# Fitting a minibinder to an isochorismatase-like protein

The surface this binder covers is a patchwork of short helices and loops, where lysines and an arginine lie among aromatic and aliphatic side chains. It belongs to an isochorismatase-like domain-containing protein from Pelistega.

Target sequence: MLLRAQDCIVVMIDHQEKLMPSMMNVQQVLANSLAILKATDLFKIPVITTEHYPDKIGKTISDLYAYRGEVIEKKTFSAAKEHGFIQKLVEISQHTKRTHLLFIGCETHVCVLQSLLGIHEQNHYQCYLVVDACGSRKSIDKEMALRRASQAGVTLLSTEMVLFEWLESGDNPFFKPIIQDIKQLT

The binder has 68 residues and meets the target with two helices and its N-terminal loop.

Starting sequence: MTFEDLSPEQQEAYSELITLLLYGLAAYAELEDGGSDDDDDAEEFEEAIDEIEEALDELLEEMRRRNQ

Predicted starting complex, target first:
């Protein structure tokens, strides 16, 4: 099933100042995440953000800070175990009728994967992992996280897939600004 | 200076420190919630977390200093 912008909520997992520097391909992960988040601003797509122990790990990295939406601090790896996160997700989903969740963030194999699977298993949402907007410190950990998410029935996407599916056609009024961002992802 | 500009030893140290900090905080939370029978264990763990945080911050500052 193709994505539609009106169906989506974006979940930012732990893009934090002290965590991001050690991620493989961190510049590409940040650029892809930013492109998605700029598009959420254009399409009015809700964003929920987690920060794991921000007093220790830092706040959401400055590159993405303007787009972070509602921030939920967490002490668990899985956001699905944080009452505040679940409450906010339910409030947004019920109010907007959005049930398609796009996950971006770090680490792919820890907080992202555990949050994704925890939400997916509830059978209330369709979950997606935007692969190139997620990072891990080691490639093997990310690769195993992707395989496990896919085995569980989670749809894997690239940033470009997300953006073109939201656009639907070249007639979309946001086509030019989004294409300009895509061109800079090289 | 980015993470990749750190020496291999510094990169390994950063990865070990962020791993200990990120995932050790979950163990610390369990220790506090579980009502530890030994307050000395909680204090030693908190001190270890502070030392890890300080060491990580020194590497971050080195990356910033060289990134000019």
């Amino acid at each position: 099933m193709l994505l539609r912008a009106q169906d989506c909520i974006v979940v930012m997992i732990d893009h934090q100042e002290k965590l991001m520097p050690s991620m493989m391909n961190v510049q590409q992960v940040l650029a892809n995440s930013l492109a998605i988040l700029k598009a959420t601003d254009l399409f009015k797509i809700p964003v929920i953000t987690t920060e794991h122990y921000p007093d220790k790990i830092g706040k959401t990295i400055s590159d993405l800070y303007a787009y972070r939406g509602e921030v939920i601090e967490k002490k668990t790896f899985s956001a699905a175990k944080e009452h505040g996160f679940i409450q906010k997700l339910v409030e947004i989903s019920q109010h907007t009728k959005r049930t398609h969740l796009l996950f971006i963030g770090c680490e792919t194999h820890v907080c992202v994967l555990q949050s994704l699977l925890g939400i997916h298993e509830q059978n209330h949402y369709q979950c997606y992992l935007v692969v190139d907007a997620c990072g891990s410190r080691k490639s093997i950990d990310k690769e195993m996280a992707l395989r496990r998410a896919s085995q569980a029935g989670v749809t894997l996407l690239s940033t470009e897939m997300v953006l073109f599916e939201w656009l639907e056609s070249g007639d979309n009024p946001f086509f030019k600004p989004i294409i300009q961002d895509i061109k800079q992802l090289t | 200076m980015t993470f990749e500009d750190l020496s291999p030893e510094q990169q390994e140290a950063y990865s070990e420190l962020i791993t200990l900090l990120l995932y050790g905080l979950a163990a610390y939370a369990e220790l506090e919630d579980g009502g530890s029978d030994d307050d000395d264990d909680a204090e030693e763990f908190e001190e270890a977390i502070d030392e890890i945080e300080e060491a990580l911050d020194e590497l971050l500052e080195e990356m910033r200093r060289r990134n000019q």

Structures and outcomes alike are computed rather than measured, with each effect judged from a predicted interface. Every trial makes one change to the best design so far and is compared with it, and only favorable changes carry forward.

## D57->E

What happens when this acidic side chain in the binder's second helix grows by one carbon? The change is computed to be neutral, so D57 stays. The aspartate forms a salt bridge with target K18, whereas glutamate only grazes that lysine. Losing the bridge at no apparent cost suggests it is not essential here.

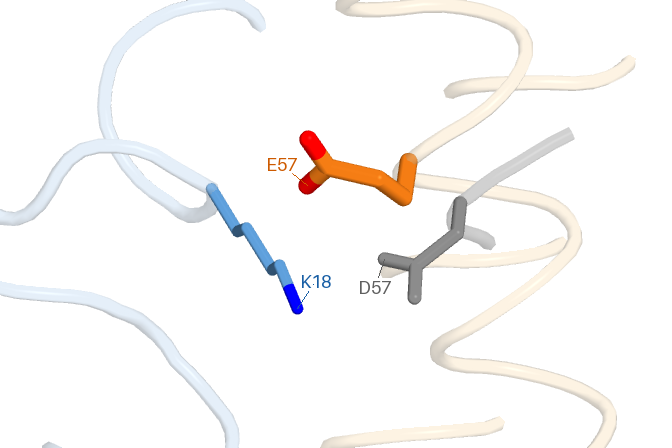
D57->E is shown beside target K18, with the old side chain in gray, the new one in orange and the target in blue. Throughout, dashed lines are the polar contacts of just the one model drawn; only those that persist from model to model count as bonds in the text.

## L25->M

How does methionine compare with leucine at this position in the first helix? It makes no clear computed difference and is set aside. Both residues hydrogen-bond to target Y53 through their backbone and rest against target Y53 and K56. Methionine gives up leucine's contact with target I57, but its flexible, nonpolar chain seems an adequate substitute.

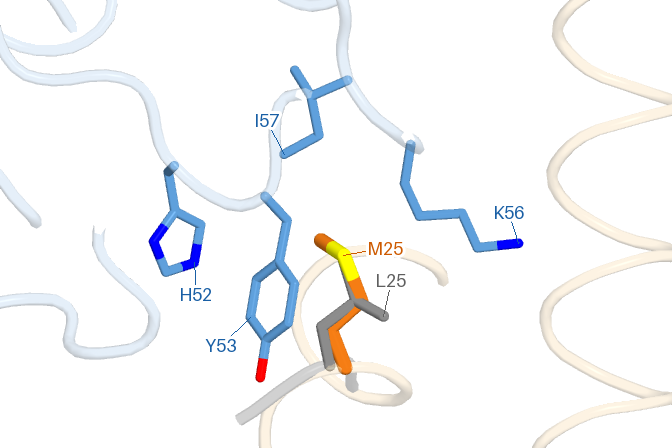
L25->M is shown with target H52, Y53, K56 and I57.

## E53->S

What comes of trading a second-helix glutamate for serine? This change is computed to be favorable, and it becomes part of the best design so far. The glutamate forms salt bridges with target K18 and K56. Serine instead hydrogen-bonds to K18 through both backbone and side chain, and also to the backbone of K56.

Elsewhere, binder E46 takes up a salt bridge with target K56, binder Y28 meets target Y53, and the backbone of binder M1 bonds to target Q27. A short polar residue may let the helix settle more snugly while another acid pairs with the lysine.

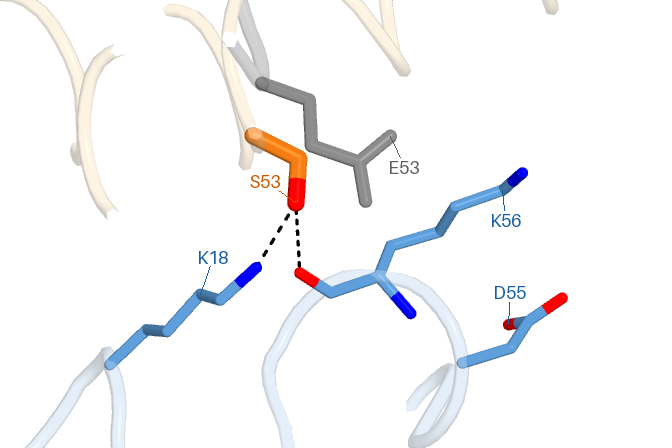
E53->S is shown with target K18, D55 and K56.

## L22->M

How does methionine fare at position 22 of the first helix? The computed effect is neutral, and leucine remains. At this stage the leucine only brushes target L19, I57, E107 and R137, while methionine lies against target H52 and F77. Binder S15 and I18 gain contacts with target R137, but binder M1, Y14 and L21 each lose one, so gains and losses may cancel.

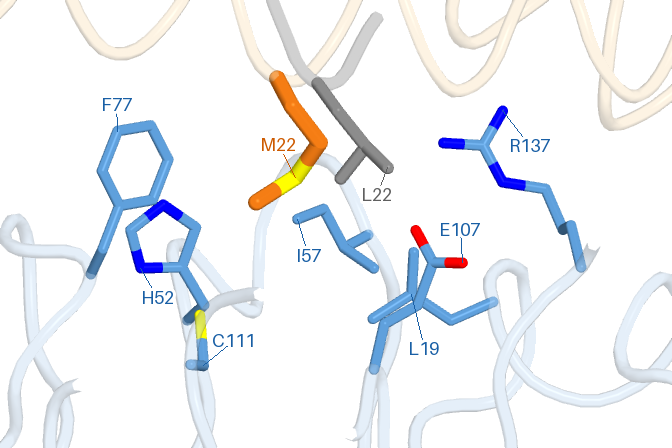
L22->M is shown with target residues including L19, H52, F77 and R137.

## L22->S

And what does serine do in the same place? It is computed to be unfavorable and is dropped. Leucine's light contacts give way to faint ones with target H52 and I57. Although binder L25 regains its backbone hydrogen bond to target Y53, binder Y28 leaves that tyrosine, and binder E46 and S53 lose their polar links to target K56. The nonpolar bulk of leucine may help seat the binder.

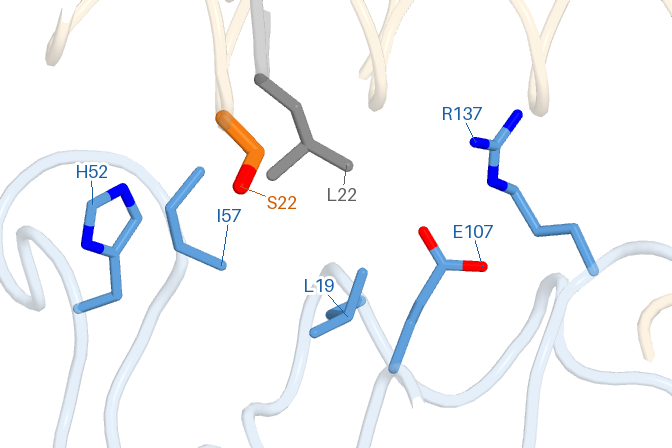
L22->S is shown with target L19, H52, I57, E107 and R137.

## L25->F

What is the effect of an aromatic ring at binder position 25? The result is computed to be unfavorable, so L25 is retained. Phenylalanine keeps leucine's contacts with target Y53, K56 and I57 and adds H52. Binder S15 and I18 also reach target R137, but binder M1 and Y14 come away from target P21, and M1 loses its bond to target Q27.

Since methionine is tolerated here, the rigid ring may be shifting the binder at the expense of its N-terminal end. More local contact does not guarantee a better interface.

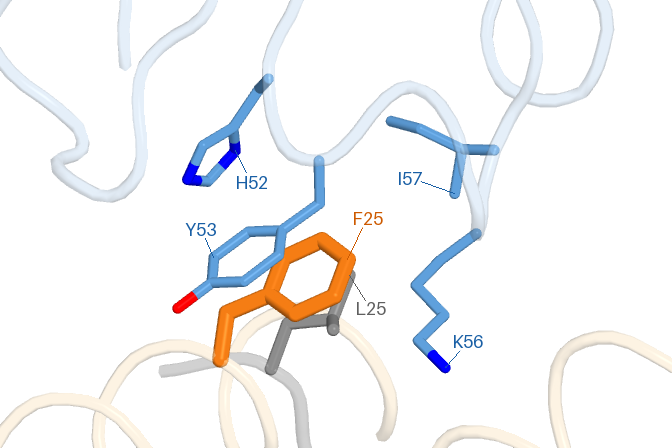
L25->F is shown with target H52, Y53, K56 and I57.

## F3->L

What if leucine replaces the phenylalanine in the binder's N-terminal loop? The swap is computed to be favorable and carries forward. Just before the change, phenylalanine rests on target P21, while leucine touches both P21 and S22. Binder T2 also settles against target V26 and Q27, as binder M1 lets go of P21 and Q27. The smaller side chain perhaps allows the loop to lie more comfortably along this target helix.

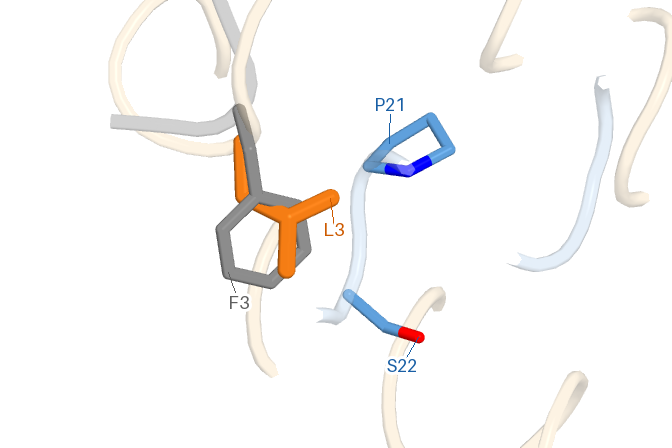
F3->L is shown with target P21 and S22.

## L22->G

How does the binder respond to glycine at position 22? This is computed to be unfavorable, and leucine keeps its place. Its light touches on target L19, I57, E107 and R137 disappear, with nothing lasting to replace them. Taken with serine and methionine, this suggests a need for a sizable nonpolar side chain. Glycine may also destabilize the helix.

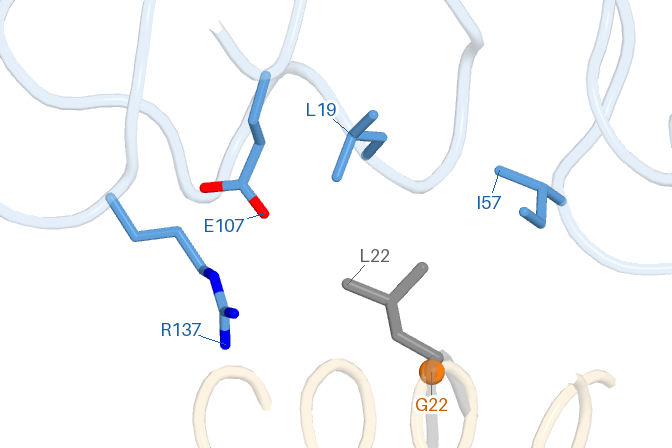
L22->G is shown with target L19, I57, E107 and R137.

## S15->M

What follows when this first-helix serine becomes methionine? The change is computed to be favorable and joins the best design so far. Serine makes no lasting contact with the target in the preceding design, whereas methionine reaches target S22 and R137. Its long chain can lie along the carbon portions of these polar residues, probably filling space that serine leaves open.

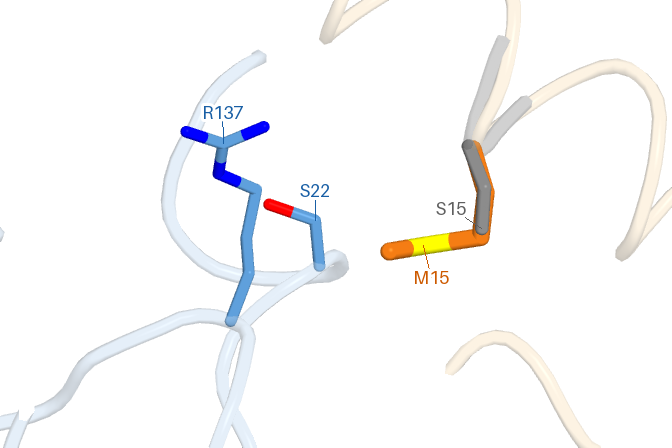
S15->M is shown with target S22 and R137.

## G34->S

Does it matter whether the binder's first helix has glycine or serine near its end? The computed outcome is essentially unchanged, and G34 stays. Neither residue engages the target consistently, which probably explains the indifference.

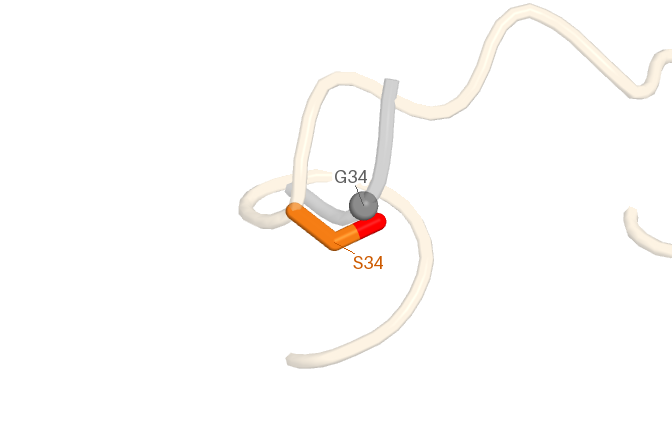
G34->S is shown with no target residue close enough to draw.

## M1->V

What does valine do as the binder's first residue? It is computed to be neutral and is not adopted. Methionine only skims target Q27, while valine nestles against target P21, L30 and I61. However, binder T2 loses target V26 and Q27, and binder M63 loses target P21. The new hydrophobic contacts appear merely to replace old ones.

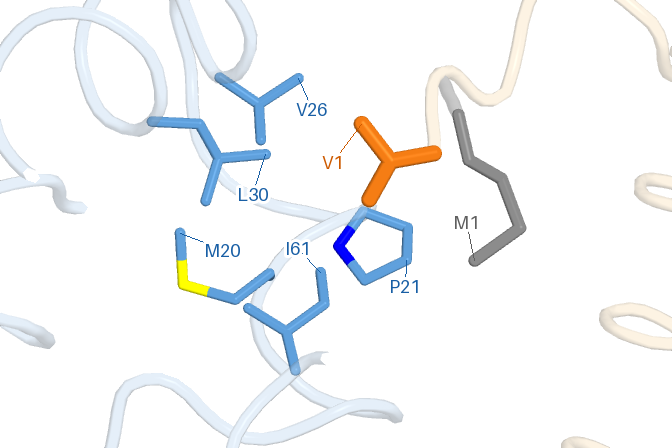
M1->V is shown with target residues including P21, L30 and I61.

## A29->H

How does histidine compare with this first-helix alanine? The computed effect is negligible, so alanine remains. It lightly touches target Y53, whereas histidine extends to target K75, and binder S53 loses some contact with target K56. There seems to be room for the larger residue, but no net benefit.

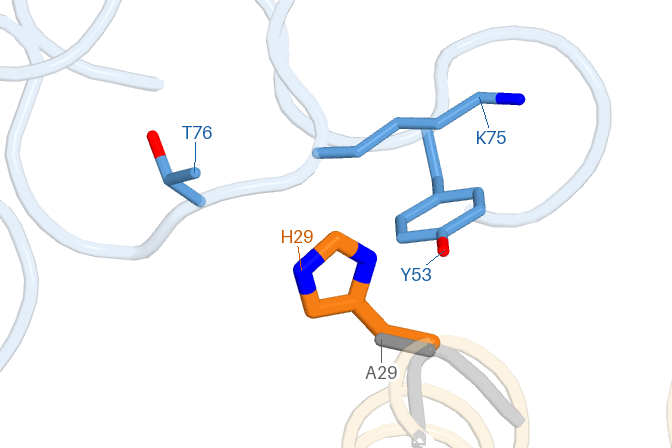
A29->H is shown with target Y53, K75 and T76.

## T2->G

What happens when the binder's second residue loses its side chain? This is computed to be neutral, and T2 is kept. Threonine sits against target V26 and Q27, which glycine scarcely reaches. Binder M1 moves onto target P21, V26 and L30, while binder S53 and M63 lose contacts with target K56 and P21, respectively. The loop seems able to cover this patch in more than one way.

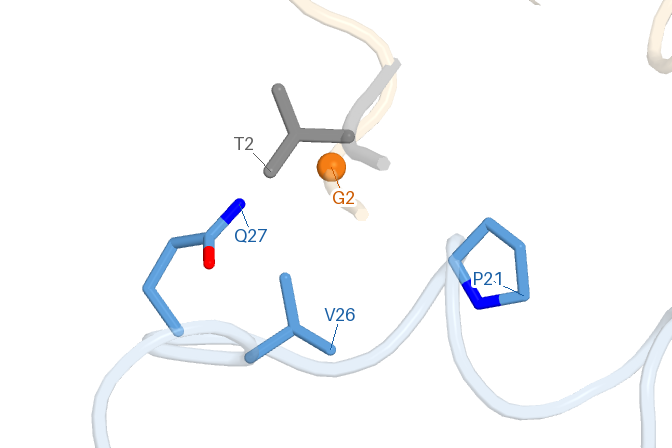
T2->G is shown with target P21, V26 and Q27.

## E47->R

What does reversing a charge in the second helix do here? The computed result stays about level, and E47 remains. Neither glutamate nor arginine holds a contact with the target, so the charge is probably too far from a partner to count.

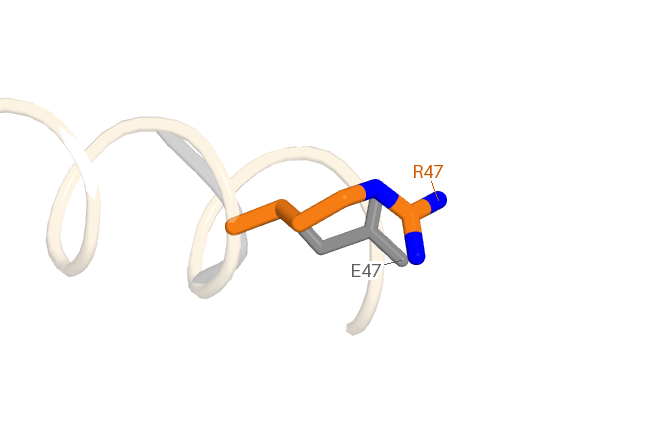
E47->R is shown with no target residue near enough to draw.

## S36->D

How does an added negative charge affect the loop between the binder's helices? It too is computed to be neutral and is left out. Serine and aspartate both stay clear of the target, consistent with a position outside the interface.

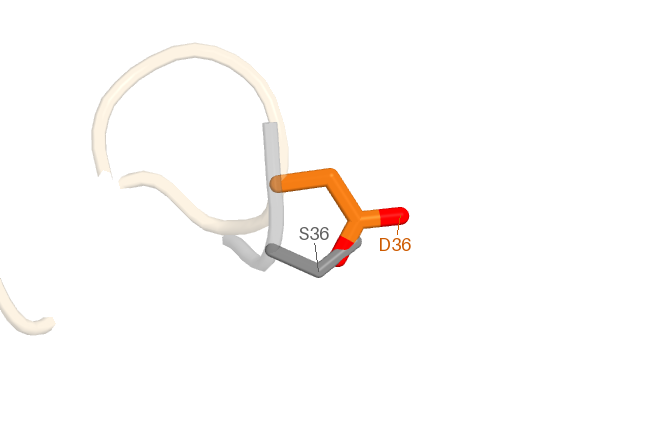
S36->D is shown with no target residue nearby to draw.

## What this target wants from a binder

The best design overall combines E53->S/F3->L/S15->M. It is computed to be far more favorable than the start, and its interface is predicted with confidence, though whether it really binds is unknown.

Final sequence: MTLEDLSPEQQEAYMELITLLLYGLAAYAELEDGGSDDDDDAEEFEEAIDEISEALDELLEEMRRRNQ

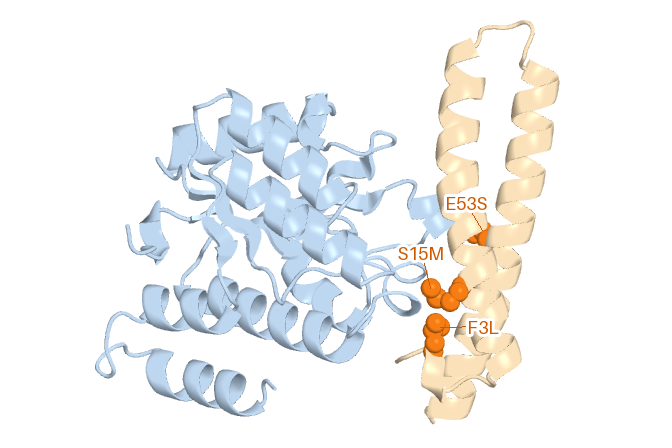
The whole final complex is shown with the target in pale blue, the binder in pale orange and the side chains that differ from the start as orange spheres.

The predictions favor a largely nonpolar face on the first helix. Binder M15 reaches target S22 and R137, I18 lies against target K18 and L19, and L22 now rests on target L19 and R137. Binder L25 covers target Y53, K56 and I57. Leucine or methionine suits binder positions 22 and 25, and leucine is preferred to phenylalanine at binder position 3, beside target P21.

Along the second helix, the predictions favor serine over glutamate at binder position 53, where it hydrogen-bonds to target K18 and K56. Acids flank it, with binder E46 and D50 pairing with target K56 and binder D57 with target K18, although that last bridge appears dispensable. Binder Y14, T19 and E32 add polar links to target K18, R137 and K75, respectively, but no trial tests them.

The predicted changes to avoid are serine or glycine at binder position 22 and phenylalanine at 25. Those tried at binder positions 1, 2, 29, 34, 36 and 47 make little difference. Because a local gain often comes with a loss elsewhere, each side chain is best judged by the whole predicted interface.